Our starting design is a nanobody that lies across the strands of its target, a FAS1-like dehydratase domain-containing protein from a Dehalococcoidia bacterium.

Target: MSEKPIISDEFKDKTGVALELGVYEIEKGMLQKFARAIDDPNPLWETIAPPIFIVTIGGEQFGEKLITPMFQDGLLHGSTELEFFQPVRPGDKITVTGKIASIRERSRMAFVTFEISYTNQKHELVARCQQTMIAYHTEKAKND

Starting design: EVQLVESGGGLVQAGGSLRLSCVASGITLGLRAMAWYRQPPGNERDWVATIANGNTVYADSVKGRFTVSRDNAKNTLYLQMNSLEPEDTATYYCWDFQNDIWGQGTLVTVSS

Structure prediction before any mutation:
């Protein structure tokens, strides 16, 4: 009896396949709310998004479409790496695209790296995020 | 170039304790996901514990006895092993999942 895989083959087959997670229009109110949430009332944030703001968009769809279907047992957030290429301003329309960049399984652990791309209405990449999630089984399968 | 070097293994009686070290070079550990694995004699490597982003998770067989920690000033990952059992006898490896780099391992032998 072989050990049950942590990540099913259907998700391994989708590695590299981009999925549109949503299109979000950036509003001044969103930026003001974000600035207050991080206790940074700099008036500049009414005209340019703080770079980190971008990670607040598309997260629910990322979770629903990529994370939840893939993981059954334990889940641990591994790392998040961000690259910023273009400023984001009120009025921008940001398309959020996600894909499975890699899956690596080792014993009872799987390391899944996702790539999330943020593209503006001019088709320019404004940011890219690589996020690693770690799936695991704490107990050995009884029949392995 | 990324390198991991484990140390601290040795012979210990059942019920004893050891602390293993994994010194990293070529990377800064920080909050990076790192794991400990072990390979018992005649068996495949098996997962022991993972530390990532300030959180730790353990295989059920070591939970409550082993603790992973790190010291970023020394760029070192630790595995504190308490209440050791003969079944803990193995070569212990640290692993950087992002670069897929293993150390050379350190042998722990637990006598009954």
């Amino acid at each position: 009896m072989s050990e049950k895989p942590i990540i099913s083959d259907e998700f391994k087959d989708k590695t590299g396949v981009a999925l549109e997670l949503g299109v979000y229009e950036i509003e001044k109110g969103m930026l003001q709310k974000f600035a207050r949430a991080i206790d940074d009332p700099n008036p500049l944030w009414e005209t340019i998004a703080p770079p980190i703001f971008i990670v607040t968009i598309g997260g629910e769809q990322f979770g629903e479409k990529l994370i939840t279907p893939m993981f059954q047992d334990g889940l641990l957030h591994g790392s998040t790496e961000l690259e910023f290429f273009q400023p984001v301003r009120p009025g921008d329309k940001i398309t959020v695209t996600g894909k499975i960049a890699s899956i690596r399984e080792r014993s009872r652990m799987a390391f899944v790296t996702f790539e999330i791309s943020y593209t503006n209405q001019k088709h320019e990449l404004v940011a890219r995020c690589q996020q690693t999630m770690i799936a695991y089984h704490t107990e050995k399968a009884k029949n392995d | 170039e990324v390198q991991l070097v484990e140390s601290g293994g040795g012979l210990v009686q059942a019920g004893g304790s050891l602390r293993l070290s994994c010194v990293a070079s070529g990377i800064t550990l920080g909050l990076r996901a790192m794991a400990w694995y072990r390979q018992p004699p005649g068996n495949e490597r098996d997962w022991v514990a993972t530390i990532a982003n300030g959180n730790t998770v353990y295989a059920d067989s070591v939970k409550g006895r082993f603790t992973v920690s790190r010291d970023n000033a020394k760029n070192t990952l630790y595995l504190q092993m308490n209440s050791l059992e003969p079944e803990d006898t193995a070569t212990y490896y640290c692993w950087d999942f992002q670069n897929d780099i293993w150390g050379q391992g350190t042998l722990v032998t637990v006598s009954s």

All structures and binding outcomes here are computed, not measured. Numbering runs sequentially along each chain, with no antibody scheme.

The binder's CDR2 rests on the target's Leu76, Met109 and Tyr136, while CDR3 meets Arg104, Arg106 and Phe111. The framework joins in, with binder Tyr37, Asp46 and Trp47 along the target's Arg106 to Met109. Below, substituted residues always belong to the binder, and the partners they touch to the target.

## Design 1

Asn55 in CDR2 grazes Leu76, while Asp100 in CDR3 lies against Arg104 and forms a salt bridge with Arg106. Suppose N55S + D100N were present. Would this become a poorer binder?

Prediction: Yes, far poorer. No reliable pose emerges. Removing a negative charge beside the arginines is a plausible cause, though Ser55 may contribute.

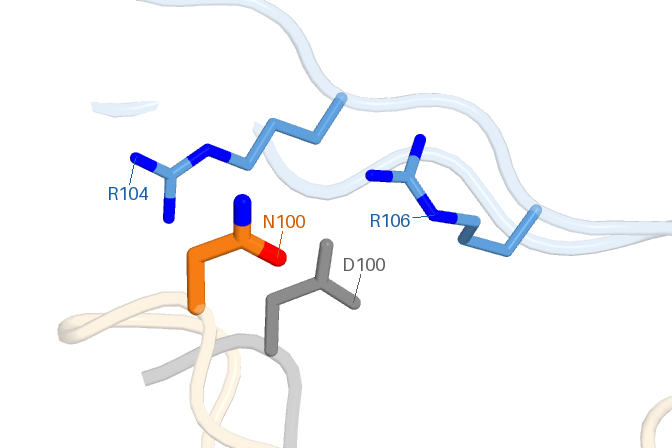
D100N beside target Arg104 and Arg106, with the old side chain gray, the new one orange and target residues blue. Only one of the repeated predictions is pictured each time, with dashes for its possible hydrogen bonds; the discussion ignores those that don't recur across predictions.

## Design 2

In CDR2, Thr50 touches Met109, and Ala59 brushes Arg108 and Thr138. Does the T50I + A59T variant hold the target more tightly?

Prediction: Seemingly yes. Ile50 reaches Leu76, Ile134 and Tyr136, while Thr59 hydrogen-bonds to Arg108 and the Thr138 backbone. A hydrocarbon on a greasy patch and a hydroxyl beside a polar loop could each help. Both carry forward in the running best.

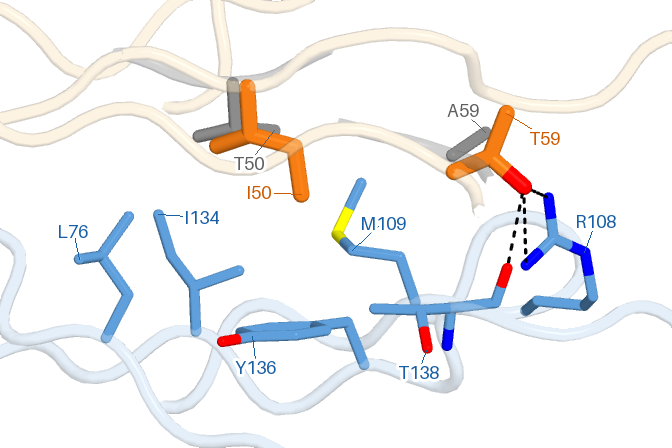
T50I + A59T among target Leu76, Arg108, Met109, Ile134, Tyr136 and Thr138.

## Design 3

Ala33 in CDR1 just reaches Ile134. Phe97 in CDR3 sits against Met109, Phe111 and Ile134, its backbone hydrogen-bonded to Arg104. How would you describe the impact of A33K + F97Y on binding?

Prediction: Strongly negative, most likely. Lys33 meets Gly78, and Tyr97 keeps Phe111 and Arg104 but loses Met109 and Ile134. The added bulk and polarity may fit this hydrophobic patch poorly.

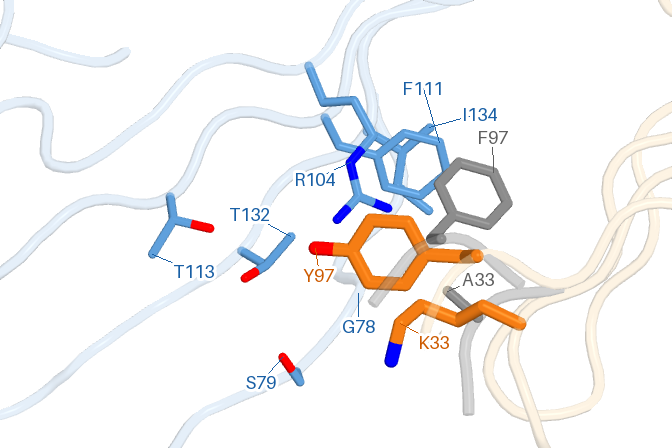
A33K + F97Y near target Gly78, Arg104, Phe111 and Ile134.

## Design 4

Trp95 in CDR3 lies against Arg104, Arg106 and Met109, near Phe97 on the hydrophobic patch. Is W95M + F97V better, worse or the same as the running best for binding?

Prediction: Better. Met95 touches only Met109, Val97 keeps the phenylalanine's partners, and binder Gln98 gains Phe111 and a backbone hydrogen bond to Arg104. Smaller hydrophobic side chains may let the loop settle closer. Both join the running best.

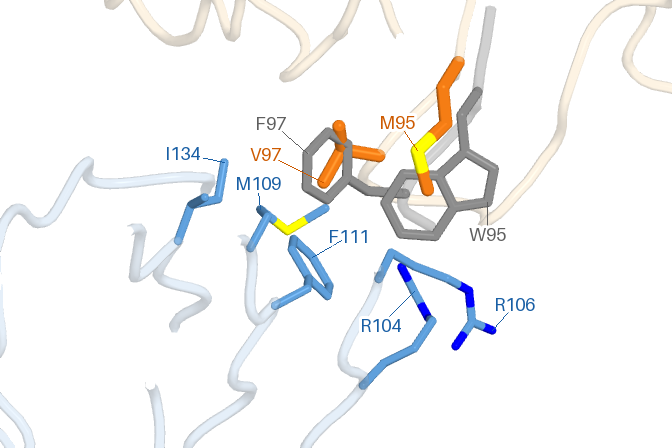
W95M + F97V against target Arg104, Arg106, Met109, Phe111 and Ile134.

## Design 5

Asn53 in CDR2 hydrogen-bonds to His77 and the backbone of His77 and Gly78. Gln98 in CDR3 holds Arg104 and Phe111. Is the effect of N53G + Q98T on affinity enhancing, neutral or detrimental?

Prediction: Neutral. Gly53 makes no lasting contact, while Thr98 preserves the glutamine's contacts. Asn53's hydrogen bonds seem dispensable, unless Thr98 compensates. The running best stays.

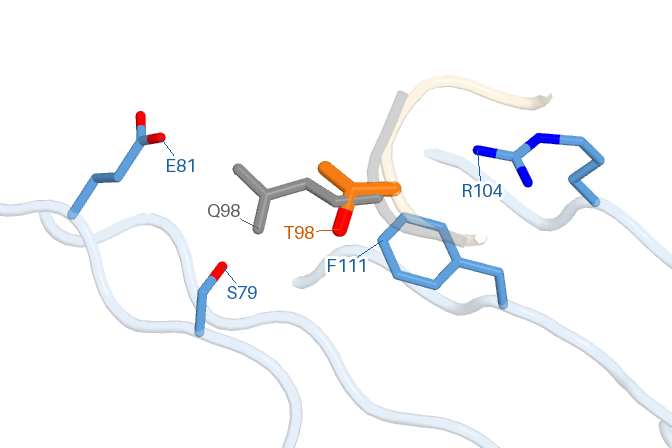
Q98T near target Ser79, Glu81, Arg104 and Phe111.

## Design 6

Val57 in CDR2 rests on Leu76 and Tyr136, and Asp100 now forms salt bridges with Arg104 and Arg106. Would V57M + D100Y make a poorer binder?

Prediction: Yes, much poorer. The binder cannot be placed with confidence. Tyrosine gives up the charge pairing and methionine may crowd valine's spot, but we cannot separate these effects.

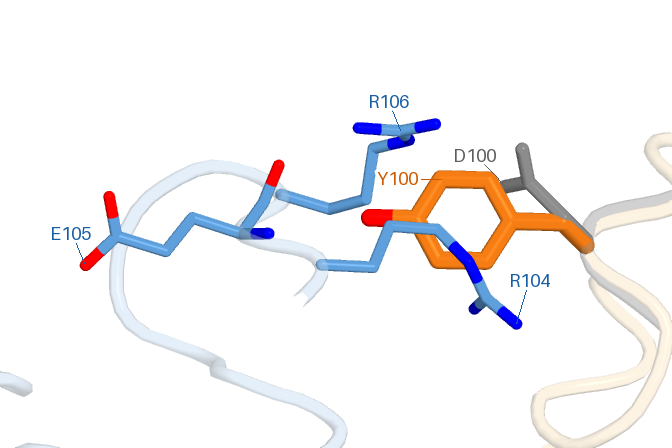
D100Y laid onto the earlier design's pose, beside target Arg104, Glu105 and Arg106.

## Design 7

Ile50 covers Leu76, Met109, Ile134 and Tyr136, and Asp100 pairs with the arginines. Does I50T + D100E tighten the hold?

Prediction: Seemingly not; the grip loosens greatly. Glu100 keeps the salt bridges, but Thr50 touches only Met109. Lost hydrophobic coverage is the likelier cause, although glutamate's extra length may also cost something.

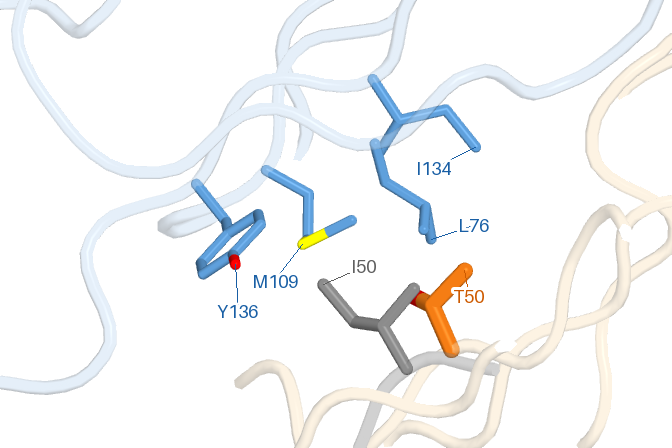
I50T facing target Leu76, Met109, Ile134 and Tyr136.

## Design 8

Again we have Val57 on Leu76 and Tyr136, and Asp100 at Arg104 and Arg106. What impact would V57Y + D100P have on binding?

Prediction: Heavily negative, most likely. There is no dependable pose to inspect. Proline removes the charge and constrains the backbone, and tyrosine may be too large at 57.

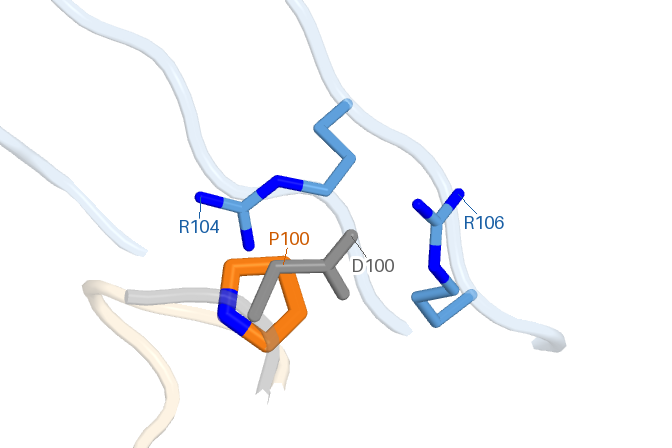
D100P laid onto the earlier design's pose, beside target Arg104 and Arg106.

## Design 9

Ala33 skims Ile134, and Asn53 bonds to His77 and Gly78. Does A33L + N53G bind better, worse or the same as the running best?

Prediction: Worse. Gly53 lets go, and Leu33 gains Gly78, Phe111 and Ile134, but binder Met95, Val97 and Gln98 each lose packing. Since N53G was tolerated alongside Q98T, we may suspect that leucine displaces CDR3.

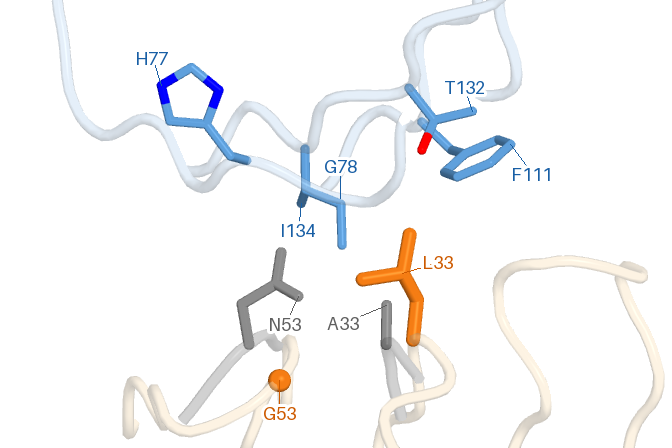
A33L + N53G near target His77, Gly78, Phe111, Thr132 and Ile134.

## Design 10

Asn53 holds His77 and Gly78, while Asp100 holds the arginines. Classify N53L + D100P for affinity: enhancing, neutral or detrimental?

Prediction: Severely detrimental. No convincing pose appears. Leucine cannot replace asparagine's hydrogen bonds, but neither could the tolerated glycine, so suspicion falls on leucine's bulk or, more probably, on Pro100.

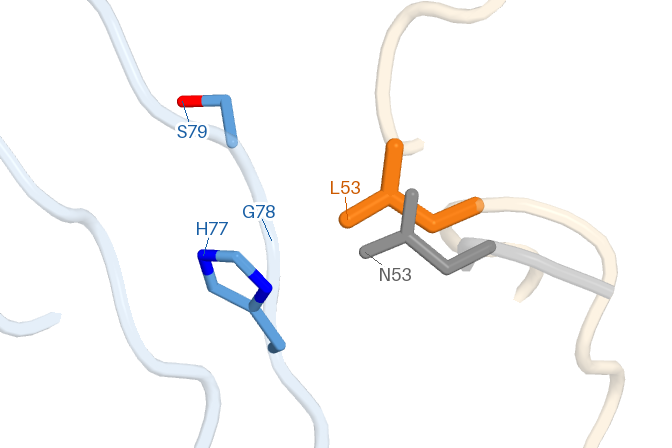
N53L beside target His77, Gly78 and Ser79.

## Design 11

Ala52 in CDR2 lightly touches Leu76, His77 and Ile134, and Gln98 contacts Arg104 and Phe111. Suppose we make A52Y + Q98V. Is the binder poorer?

Prediction: Yes, by a wide margin. Tyr52 presses on His77 and Gly78, bonding to the Gly78 backbone, while binder Asn53 loses its bonds to that backbone stretch. Val98 keeps Arg104 but loses Phe111. The ring may be wedging CDR2 out of place.

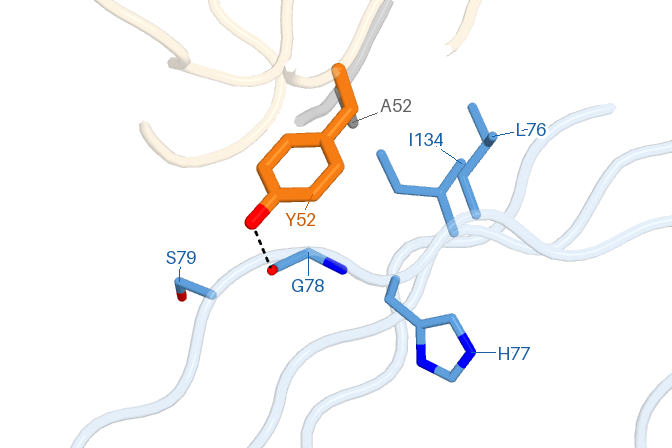
A52Y near target Leu76, His77, Gly78, Ser79 and Ile134.

## Design 12

Ile50 sits amid Leu76, Met109, Ile134 and Tyr136, while Tyr58 in CDR2 scarcely meets Thr138. Does I50Y + Y58L grip more tightly?

Prediction: Seemingly not; it is far looser. The pose is too uncertain to read. Tyrosine may overfill the space at 50, though Leu58 could also unsettle the binder.

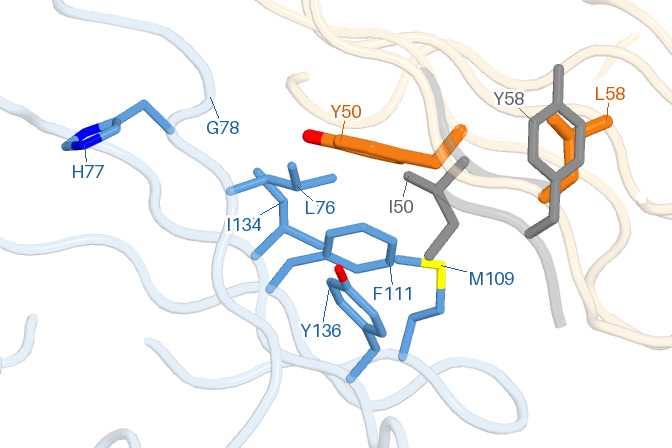
I50Y + Y58L with target Leu76, Met109, Phe111, Ile134 and Tyr136.

## Design 13

Ala52 grazes Leu76, His77 and Ile134, and Thr59 hydrogen-bonds to Arg108. How would A52D + T59W affect binding?

Prediction: Very negatively, most likely. Asp52 lies against Leu76, and Trp59 meets Glu139 and Lys140 instead of Arg108. Binder Trp47 also loses its hydrogen bonds to Arg108. A charge against leucine and a loosened hold on the loop could both hurt.

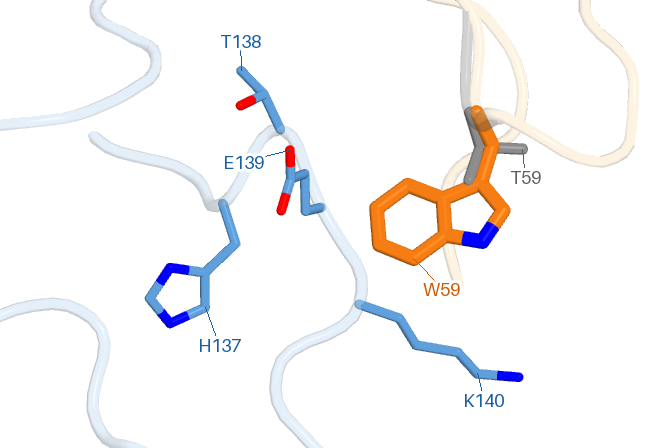
T59W, with the old binder laid onto the new pose, near target His137, Thr138, Glu139 and Lys140.

## Design 14

In CDR3, Asn99 brushes Arg104, next to Asp100 and its salt bridges. Is N99D + D100Q better, worse or the same for binding?

Prediction: Worse. Gln100 still touches Arg104 and hydrogen-bonds to Arg106, but Asp99 remains peripheral, and binder Val97 loses its bond to Arg104. A negative charge one position over apparently cannot replace the salt bridges.

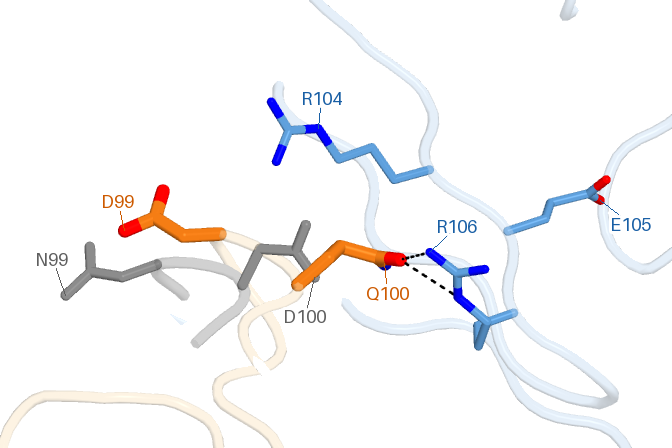
N99D + D100Q beside target Arg104, Glu105 and Arg106.

## Design 15

Thr59 bonds to Arg108, and Gln98 touches Phe111 while its backbone bonds to Arg104. Would you call T59E + Q98W enhancing, neutral or detrimental for affinity?

Prediction: Sharply detrimental. Despite its charge, Glu59 only skims Arg108, Thr138 and Lys140. Trp98 lies on Ser79 and Phe111 but loses the Arg104 bond. Both side chains may be too large to preserve the hydrogen bonds.

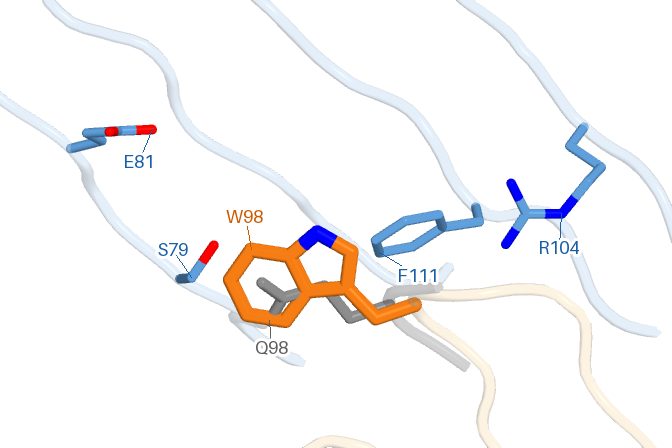
Q98W near target Ser79, Glu81, Arg104 and Phe111.

## What the predictions favor

The overall best is design 4, carrying T50I + A59T + W95M + F97V. It is predicted to bind far better than the start, with moderate confidence in its interface.

Final design: EVQLVESGGGLVQAGGSLRLSCVASGITLGLRAMAWYRQPPGNERDWVAIIANGNTVYTDSVKGRFTVSRDNAKNTLYLQMNSLEPEDTATYYCMDVQNDIWGQGTLVTVSS

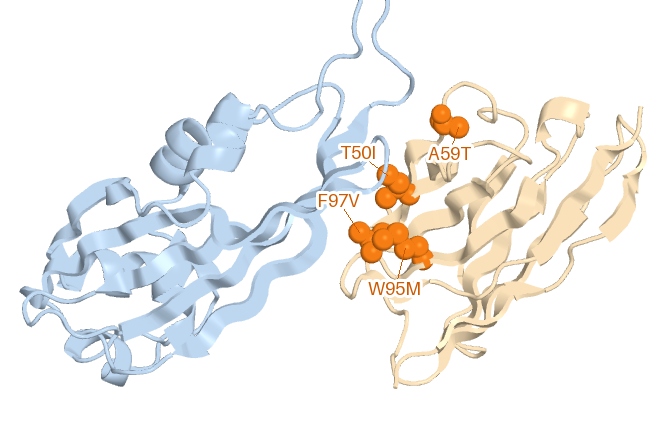
The final complex, target pale blue and binder pale orange, with side chains that differ from the start as orange spheres.

Because substitutions came in pairs, these preferences are inferences. For the target's hydrophobic patch of Leu76, Met109, Phe111, Ile134 and Tyr136, the predictions favor moderate-sized nonpolar side chains: binder Ile50, Val57, Met95 and Val97.

At the charged edge, they favor binder Asp100 against target Arg104 and Arg106, supported by backbone hydrogen bonds from binder positions 97 and 98. Every design replacing that aspartate is predicted to be poorer, even the one with glutamate. Target Arg108 is held by the binder's small, polar Thr59 and framework Asp46 and Trp47.

Binder positions 53 and 98 appear to tolerate glycine and threonine together. The predictions favor keeping alanine at 33 and 52, and avoiding aromatic rings at 50, 57, 59 and 98, where added bulk may cost the contacts already in place.